# An antibody Fv against the lipoprotein BcpO

The starting design is an antibody Fv that sits across a proline-rich loop and the neighbouring strands of BcpO, a CDI system lipoprotein from Burkholderiaceae.

Target sequence: MRNRLKQRCVVLALFALLAACQNVPPNAPPMPPPKPEMQPVLPNTFWVMGYWRWSGTQWTWIPGHLAPKP

Starting design: VH: QVQLQQSGAELVRPGASVTLSCKASGYTFTGLVIHWVKQTPVHGLEWIGTILLYYGIIAYNQKFKGKAILTAGKSSSTAYMELRSLTSEDSAVYYCTGGYGTFQYWGQGTLVTVSA VL: DVVMTQTPLSLPVSLGDQASISCRSSQSLLHSNGNTYLHWYLQKPGQSPNLLIYKVSGRYSGVPDRFSGSGSGTDFTLKISRVEAEDLGVYFCSQQLGTPITFGGGTKLEIK

Predicted starting complex, target first:
């Protein structure tokens, strides 16, 4: 019987609501809580929140970053 | 784990220009933000400007606009600062610093000495 | 520009003393997102500055718990509960709410 992958969507922070969906095996450990971030402010930018990404074998933290305002 | 490696000390004459470099390692390129900071005994720490390396977006302290020019080599993960029309007032230690937010990681500093 | 004023300029101590450093900003450092963008750095002799405290009270990775930050609005304090030799150097506060990003003039923590 083959394992079914679960699709999990990650909703990014208020100013950058991006849905990131991932194929996570059913036997994967639970996604860890988000890491605290500094969330700096700079003119003409907004903060893109960090999130956990499934690497195929483990959860990997993808740090947040500043991006240009649209 | 993130490291910022700065170029070596510079001895230059008034009126010349110099380009300082700051190479980042152990760092995701998309999130890299590099600030440049000047340190002198008289004025302490002064922020020069910021570059978002992936996006190429630059913010300057107005005090340094025209004096400093920030650029980036995206493929080499290197930030550059050119200092133009040097005077003795430009003699200082210059730091690159940054990360994903505030000044988390600091280069070792580059001494610039402007002497006739 | 946001002016950052540190006091005292020099703080002589004996090892084991408590030390307290004040930083005052010319305007509130509170952002509408609820964060207060006040940070503390230590520059040890012959070294680059290092981040100690971010957003008023968050200890950066590897910073001993004898360091604590507090304050709000325009008035902020860094405390060291028991000064050790490795704590000597110049302490800077900084604001990153607005540009230009600005620093306090520094407080030199030194042995009596």
């Amino acid at each position: 019987m083959r394992n079914r992958l679960k699709q999990r969507c990650v909703v990014l922070a208020l100013f950058a609501l991006l849905a990131a969906c991932q194929n996570v095996p059913p036997n994967a450990p639970p996604m860890p809580p988000p890491k605290p971030e500094m969330q700096p402010v700079l003119p003409n930018t907004f903060w893109v929140m960090g999130y956990w990404r499934w690497s195929g074998t483990q959860w990997t933290w993808i740090p947040g970053h500043l991006a240009p305002k649209p | 784990q993130v490291q910022l490696q700065q170029s070596g000390a510079e001895l230059v004459r008034p009126g010349a220009s110099v380009t300082l470099s700051c190479k980042a390692s152990g760092y995701t390129f998309t999130g890299l933000v590099i600030h440049w900071v000047k340190q002198t005994p008289v004025h302490g720490l002064e922020w020069i400007g910021t570059i978002l390396l992936y996006y190429g977006i630059i913010a300057y302290n107005q005090k340094f606009k025209g004096k400093a020019i920030l650029t980036a080599g995206k493929s080499s993960s290197t930030a550059y600062m050119e200092l133009r029309s040097l005077t003795s007032e430009d003699s200082a230690v210059y730091y690159c610093t940054g990360g994903y937010g505030t000044f988390q990681y600091w280069g070792q500093g580059t001494l610039v000495t402007v002497s006739a | 520009d946001v002016v950052m004023t540190q006091t005292p300029l020099s703080l002589p101590v004996s090892l084991g003393d408590q030390a307290s450093i004040s930083c005052r900003s010319s305007q509130s450092l509170l952002h509408s997102n609820g964060n207060t963008y006040l940070h503390w750095y230590l520059q040890k002799p012959g070294q680059s500055p290092n981040l100690l405290i971010y957003k008023v009270s968050g200890r950066y990775s590897g910073v001993p718990d004898r360091f604590s930050g507090s304050g709000s609005g325009t008035d902020f304090t860094l405390k060291i509960s028991r000064v050790e030799a490795e704590d000597l150097g110049v302490y800077f506060c900084s604001q990153q709410l607005g540009t230009p990003i600005t620093f306090g003039g520094g407080t030199k923590l030194e042995i009596k």

All structures, and all verdicts on whether binding rises, falls or holds, are computed rather than measured. Numbering runs sequentially along each chain, not by an antibody scheme, and binder residues are marked VH or VL.

VL covers the target loop from E37 to P43. Target M38 lies among VL L51, Y54, K55 and Y60, with VH T102 and Q104 alongside. VH also reaches target P63 through CDR-H3, and the target strand from L66 to P68 through CDR-H2.

## Around target M38

Problem: Round 1 makes the swaps VL K55L/L97I. VL K55, in CDR-L2, hydrogen-bonds to the backbone of target E37 and rests against M38. VL L97, in CDR-L3, grazes target V41. Would you expect the pair to destabilise the complex?

Solution: No, predicted stability stays about the same, and the starting design remains the current lead. VL L55 loses the hydrogen bond but still meets target M38, while VL I97 stays marginal. The lysine's bond seems dispensable.

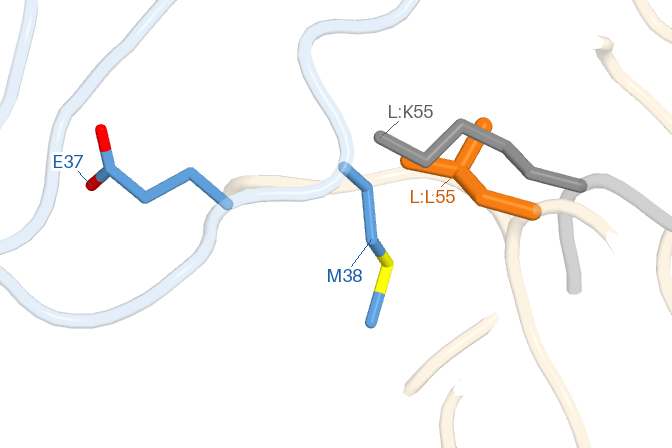
VL K55L beside target E37 and M38, with the old side chain gray, the new one orange and target residues blue. Only one of the repeated predictions is pictured each time, with dashes for its possible hydrogen bonds; the text goes by what most predictions agree on, which may be fewer bonds.

Problem: Round 2 combines VH G99D/VL K55H. VH G99, in CDR-H3, has no lasting target contact, while VL K55 touches target E37 and M38. Does this leave binding unchanged?

Solution: No, predicted binding goes up, and this becomes the current lead. VL H55 lies against target M38 and hydrogen-bonds to its backbone, and VH D99 brushes target M38 and P40. VL H39 joins in around target M38 as VH T102 and Q104 leave it, the threonine turning to target E37. VH V33 gains target L66, and VH Y55 loses target A67. The loop may be better seated, though neither swap can be credited alone.

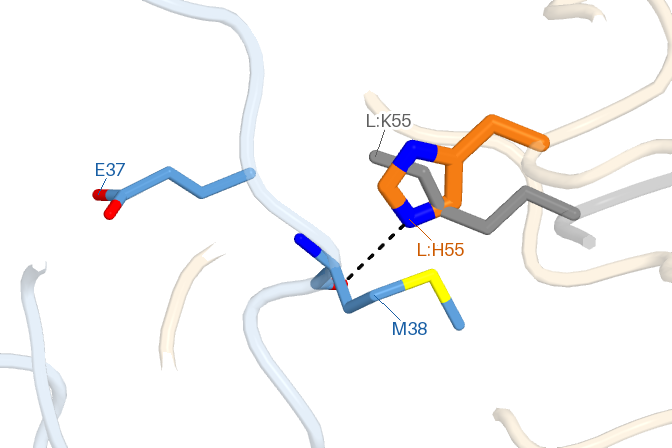
VL K55H with target E37 and M38.

## CDR-H2 and the light-chain rim

Problem: Round 3 tries VH I58T, at a CDR-H2 position with no persistent target contact. Is this a worse binder than the current lead?

Solution: No, it is predicted to bind about the same, and the swap is not kept. Threonine also stays clear of the target, which probably explains the indifference.

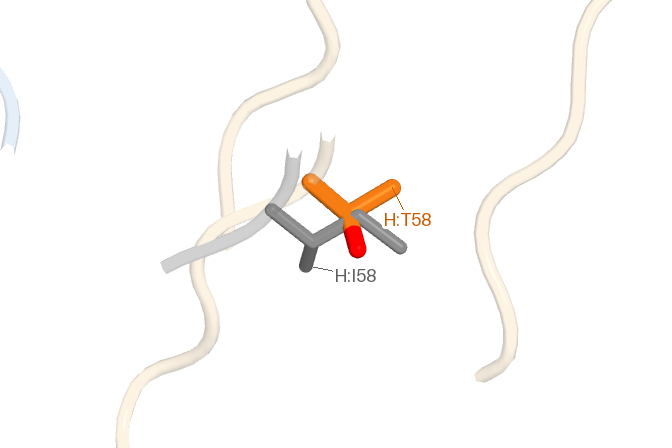
VH I58T, with no target residue near enough to draw.

Problem: Round 4 removes a hydroxyl from CDR-H2 with VH Y55F. The tyrosine leans on target P68. Would you expect this to destabilise the complex?

Solution: No, computed stability holds, and the current lead stands. Phenylalanine meets the same proline, suggesting that the hydroxyl adds little.

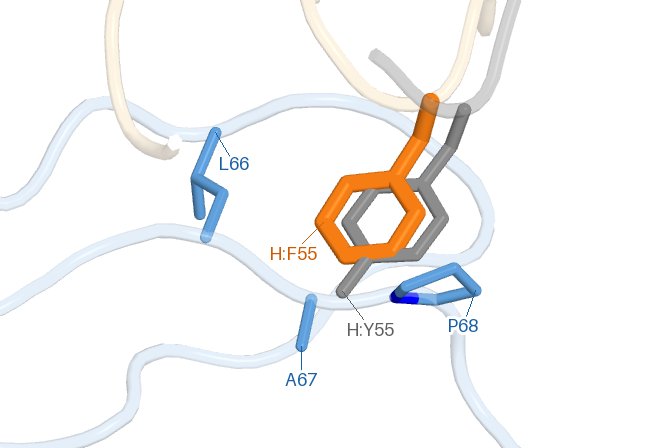
VH Y55F beside target L66, A67 and P68.

Problem: Round 5 lengthens a CDR-L1 amide with VL N33Q. The asparagine only just reaches target Q39. Is binding left unchanged?

Solution: Yes, modelled binding is essentially unchanged, so the swap is dropped. Glutamine does hydrogen-bond to target Q39, but such a bond may merely replace one with water.

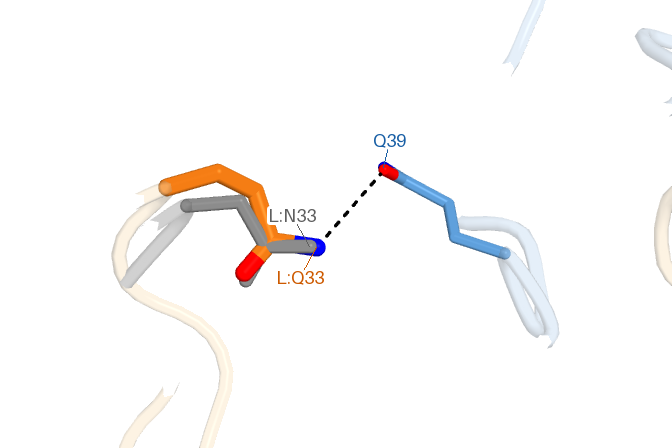
VL N33Q with target Q39.

Problem: Round 6, VH Y55R, replaces the ring on target P68 with a long, positive side chain. Does this bind worse than the current lead?

Solution: No, expected binding is similar, and the current lead stays. Arginine hydrogen-bonds to the backbone of target L66, and VL T99 picks up target P43. These gains may offset the lost ring contact.

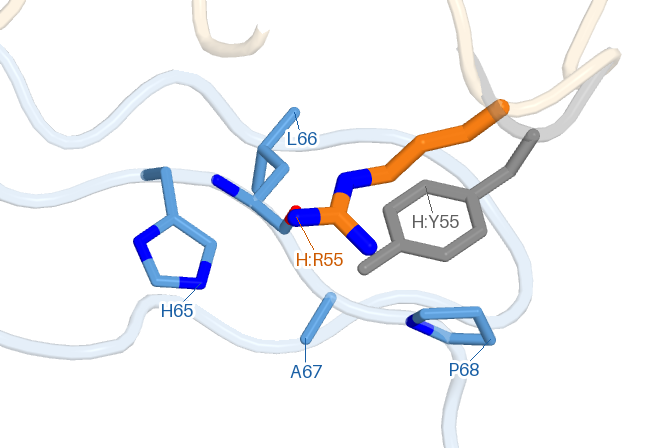
VH Y55R alongside target H65 to P68.

Problem: Round 7 alters CDR-L1 with VL H31D/N35I. In the current lead, VL H31 skims target V41 and VL N35 skims target Q39. Would you expect a less stable complex?

Solution: No, predicted stability is about the same, and neither swap is kept. VL D31 falls out of contact, while VL I35 settles against target Q39 and VH I57 gains target L42. Small losses and gains may cancel.

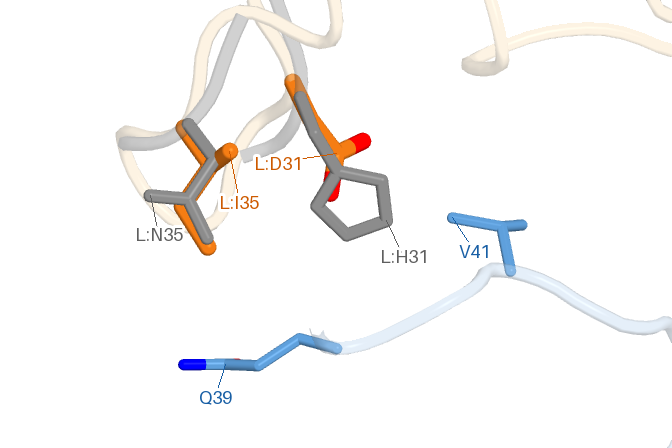
VL H31D/N35I near target Q39 and V41.

Problem: Round 8 puts an aromatic ring into CDR-L3 with VL L97F. The leucine has only glancing contact with target V41. Does this leave binding unchanged?

Solution: Yes, computed binding hardly moves, and leucine stays. The ring also just grazes target V41, so its extra surface apparently goes unused.

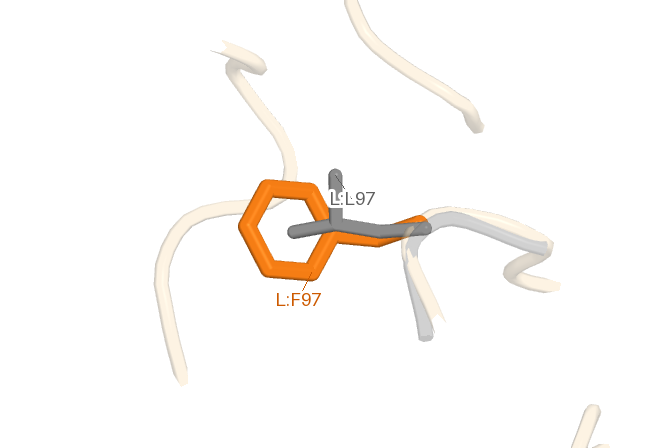
VL L97F, with no target residue close enough to show.

Problem: Round 9 pairs VH Y55R/VL N33D. The tyrosine rests on target P68, and the asparagine brushes target Q39. Is this a worse binder than the current lead?

Solution: Yes, it is predicted to bind worse and is discarded. Both new residues keep the old contacts, and VL H55 even adds a hydrogen bond to the backbone of target E37, so contacts do not explain the loss. Since VH Y55R alone is neutral, suspicion falls on VL N33D or the combination, perhaps through an unfavourably placed charge.

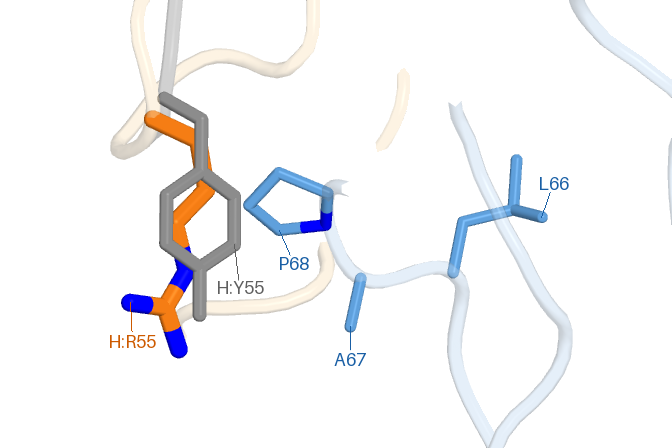
VH Y55R with target L66, A67 and P68.

Problem: Round 10, VL L97W, puts the largest side chain where leucine skims target V41. Would you expect it to destabilise the complex?

Solution: No, modelled stability stays level, and the current lead is retained. Tryptophan hardly engages target V41, although VH D99 closes on target P40. VL position 97 seems too peripheral for size to matter.

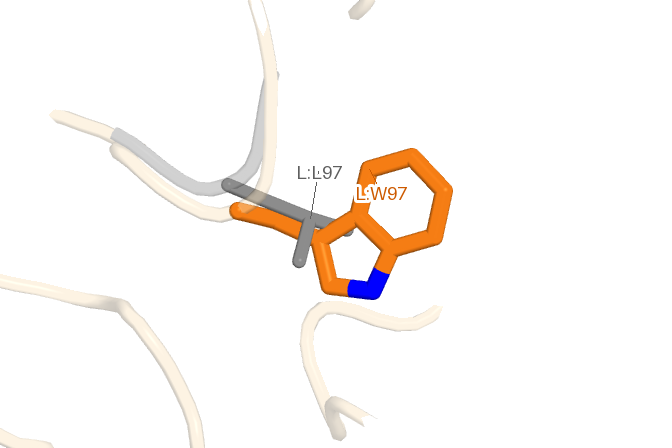
VL L97W, with no target residue within drawing range.

## The VL framework and the heavy-chain loops

Problem: Round 11 makes the swaps VH F29Y/VL Y54P. VH F29, in CDR-H1, has no regular target contact, while framework residue VL Y54 flanks target M38. Is binding unchanged?

Solution: No, predicted binding rises, and both swaps enter the current lead. Proline keeps the contact with target M38, VH Y29 remains off the target, and VH D99 now presses on target P40. A subtle reshaping around the target loop is plausible, but the two swaps' contributions cannot be separated.

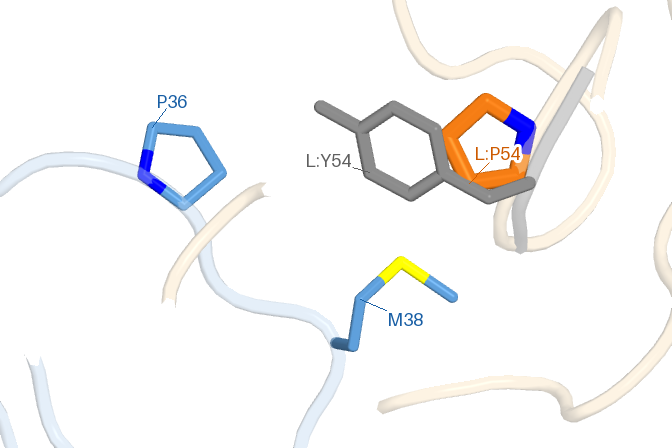
VL Y54P beside target P36 and M38.

Problem: Round 12 enlarges two residues with VH G31I/L52F. VH G31, in CDR-H1, lightly touches target H65 and L66, and VH L52, in CDR-H2, sits against target L66. Does this bind worse than the current lead?

Solution: Yes, predicted binding is far worse, and the pair is rejected. The binder can no longer be placed reliably, so its new contacts are unknown. Either larger side chain could crowd the target strand, or the glycine's flexibility may be needed.

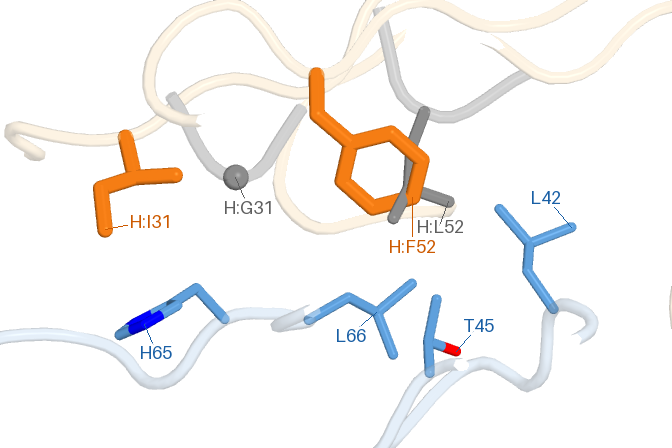
VH G31I/L52F with target L42, T45, H65 and L66.

Problem: Round 13 tries VH T102L in CDR-H3, where threonine lies against target K35 and E37. Would you expect this to destabilise the complex?

Solution: Yes, the complex is predicted to be greatly destabilised, so threonine stays. No trustworthy binding arrangement emerges. A larger, wholly nonpolar side chain probably fits poorly beside these charged residues, or distorts CDR-H3.

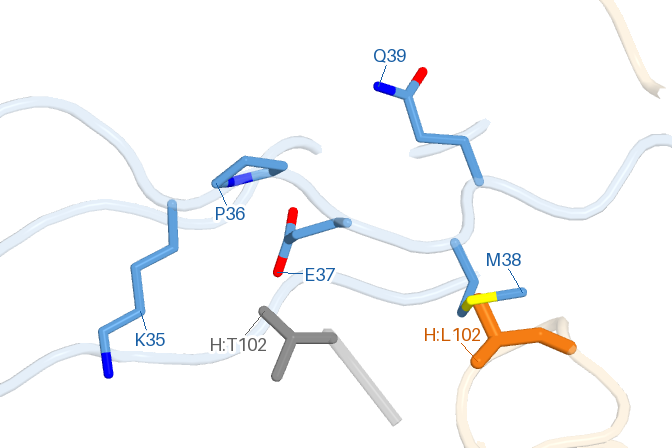
VH T102L laid onto the earlier design's pose, beside target K35 to Q39.

Problem: Round 14 changes the adjacent CDR-H3 residue with VH F103H. The phenylalanine just reaches target M38. Does this leave binding unchanged?

Solution: No, computed binding goes up, and the swap joins the current lead. Histidine itself still only grazes target M38, but VL N35 gains a hydrogen bond to target Q39, and VH V33 leaves target L66. The benefit looks indirect, with the smaller, more polar ring perhaps adjusting how the two domains hold the loop.

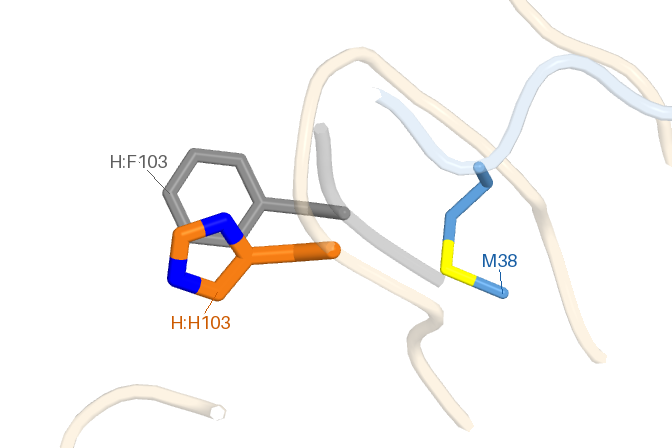
VH F103H near target M38.

Problem: Round 15, VH Y55N, substitutes a small amide for the CDR-H2 ring, which now covers target A67 and P68. Is this a worse binder than the current lead?

Solution: No, it is predicted to bind better and becomes the current lead. Asparagine scarcely contacts target P68, yet VH Y29 now meets target I62 and P63, and VH T30 meets target H65. Phenylalanine and arginine, both large, bring no gain here on an earlier lead, so a shorter side chain may be what lets CDR-H1 approach.

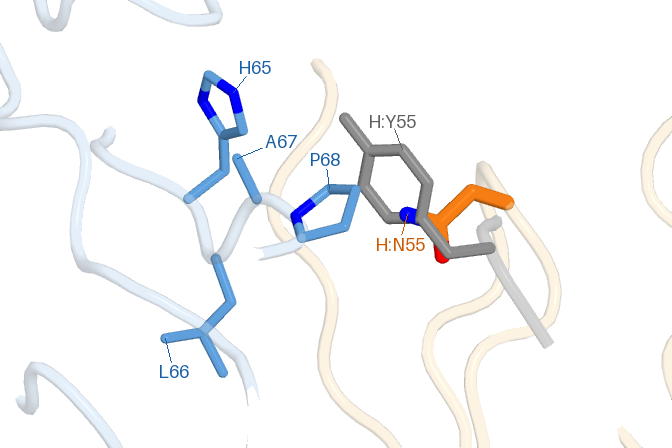
VH Y55N alongside target H65 to P68.

Problem: Round 16 introduces two rings with VH V33F/I57Y. VH V33, in CDR-H1, rests on target P40, and VH I57, in CDR-H2, on target P68. Would you expect the complex to be destabilised?

Solution: Yes, predicted stability falls sharply, and the current lead stands. VH F33 touches target P40 and L66. VH Y57 leaves target P68 for L42 and T45, and hydrogen-bonds to the backbone of target P43. Meanwhile VH T30 loses target H65, VH D99 loses target P40, and VL N35 loses its bond to target Q39. One or both rings probably make their contacts by displacing better ones.

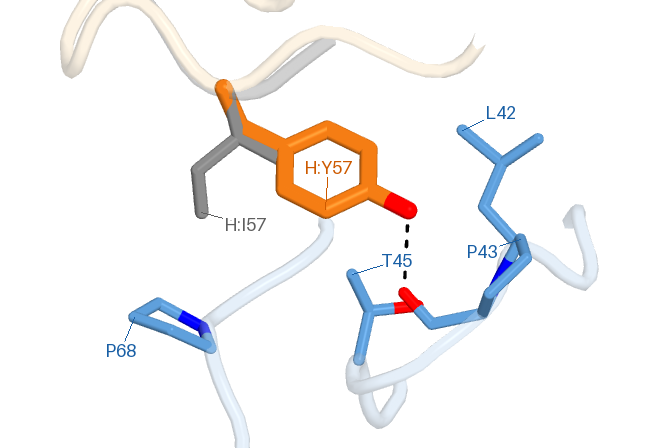
VH I57Y with target L42, P43, T45 and P68.

## The whole interface

The best design overall comes from round 15. It carries VH F29Y/Y55N/G99D/F103H and VL Y54P/K55H, and is predicted to bind far better than the start, with a confidently modelled interface.

Final design: VH: QVQLQQSGAELVRPGASVTLSCKASGYTYTGLVIHWVKQTPVHGLEWIGTILLYNGIIAYNQKFKGKAILTAGKSSSTAYMELRSLTSEDSAVYYCTGDYGTHQYWGQGTLVTVSA VL: DVVMTQTPLSLPVSLGDQASISCRSSQSLLHSNGNTYLHWYLQKPGQSPNLLIPHVSGRYSGVPDRFSGSGSGTDFTLKISRVEAEDLGVYFCSQQLGTPITFGGGTKLEIK

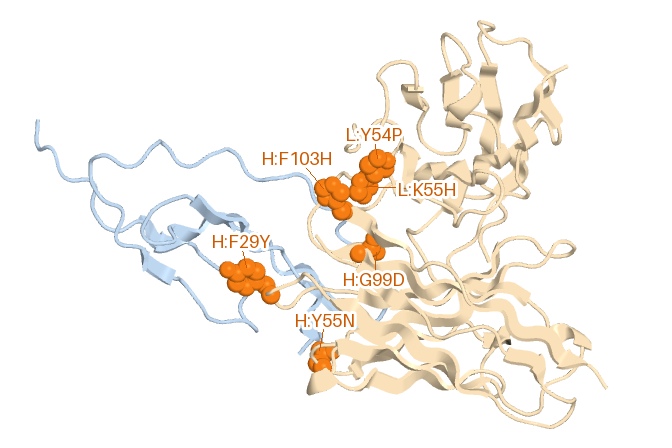
The final complex, with the target pale blue, the binder pale orange and side chains that differ from the start as orange spheres.

The predictions favour a close fit around target M38, supplied by VL H39, L51, P54 and H55 together with VH D99. Hydrogen bonds hold the backbone too: VL H55 and VH G101 bond to target M38, and VL Y37 to target Q39. The amide of VL N35 also bonds to that glutamine. Nearby, small, polar VH T102 suits target K35 and E37, and histidine is preferred to phenylalanine at VH 103.

Along the strands, the favoured design keeps aliphatic VH L52 and I57 on target L66 and P68, with a short asparagine at VH 55. Aromatic residues cover the adjoining surface: VH Y54 on target H65, VH Y100 on target P63, and VH Y29 on target I62 and P63, with a hydrogen bond to target R53.

The swaps tried at VL 97 and VH 58 offer little. The predictions argue against leucine at VH 102, the pairing VH Y55R/VL N33D, and added bulk at VH 31 with 52 or VH 33 with 57, even where that bulk creates new contacts.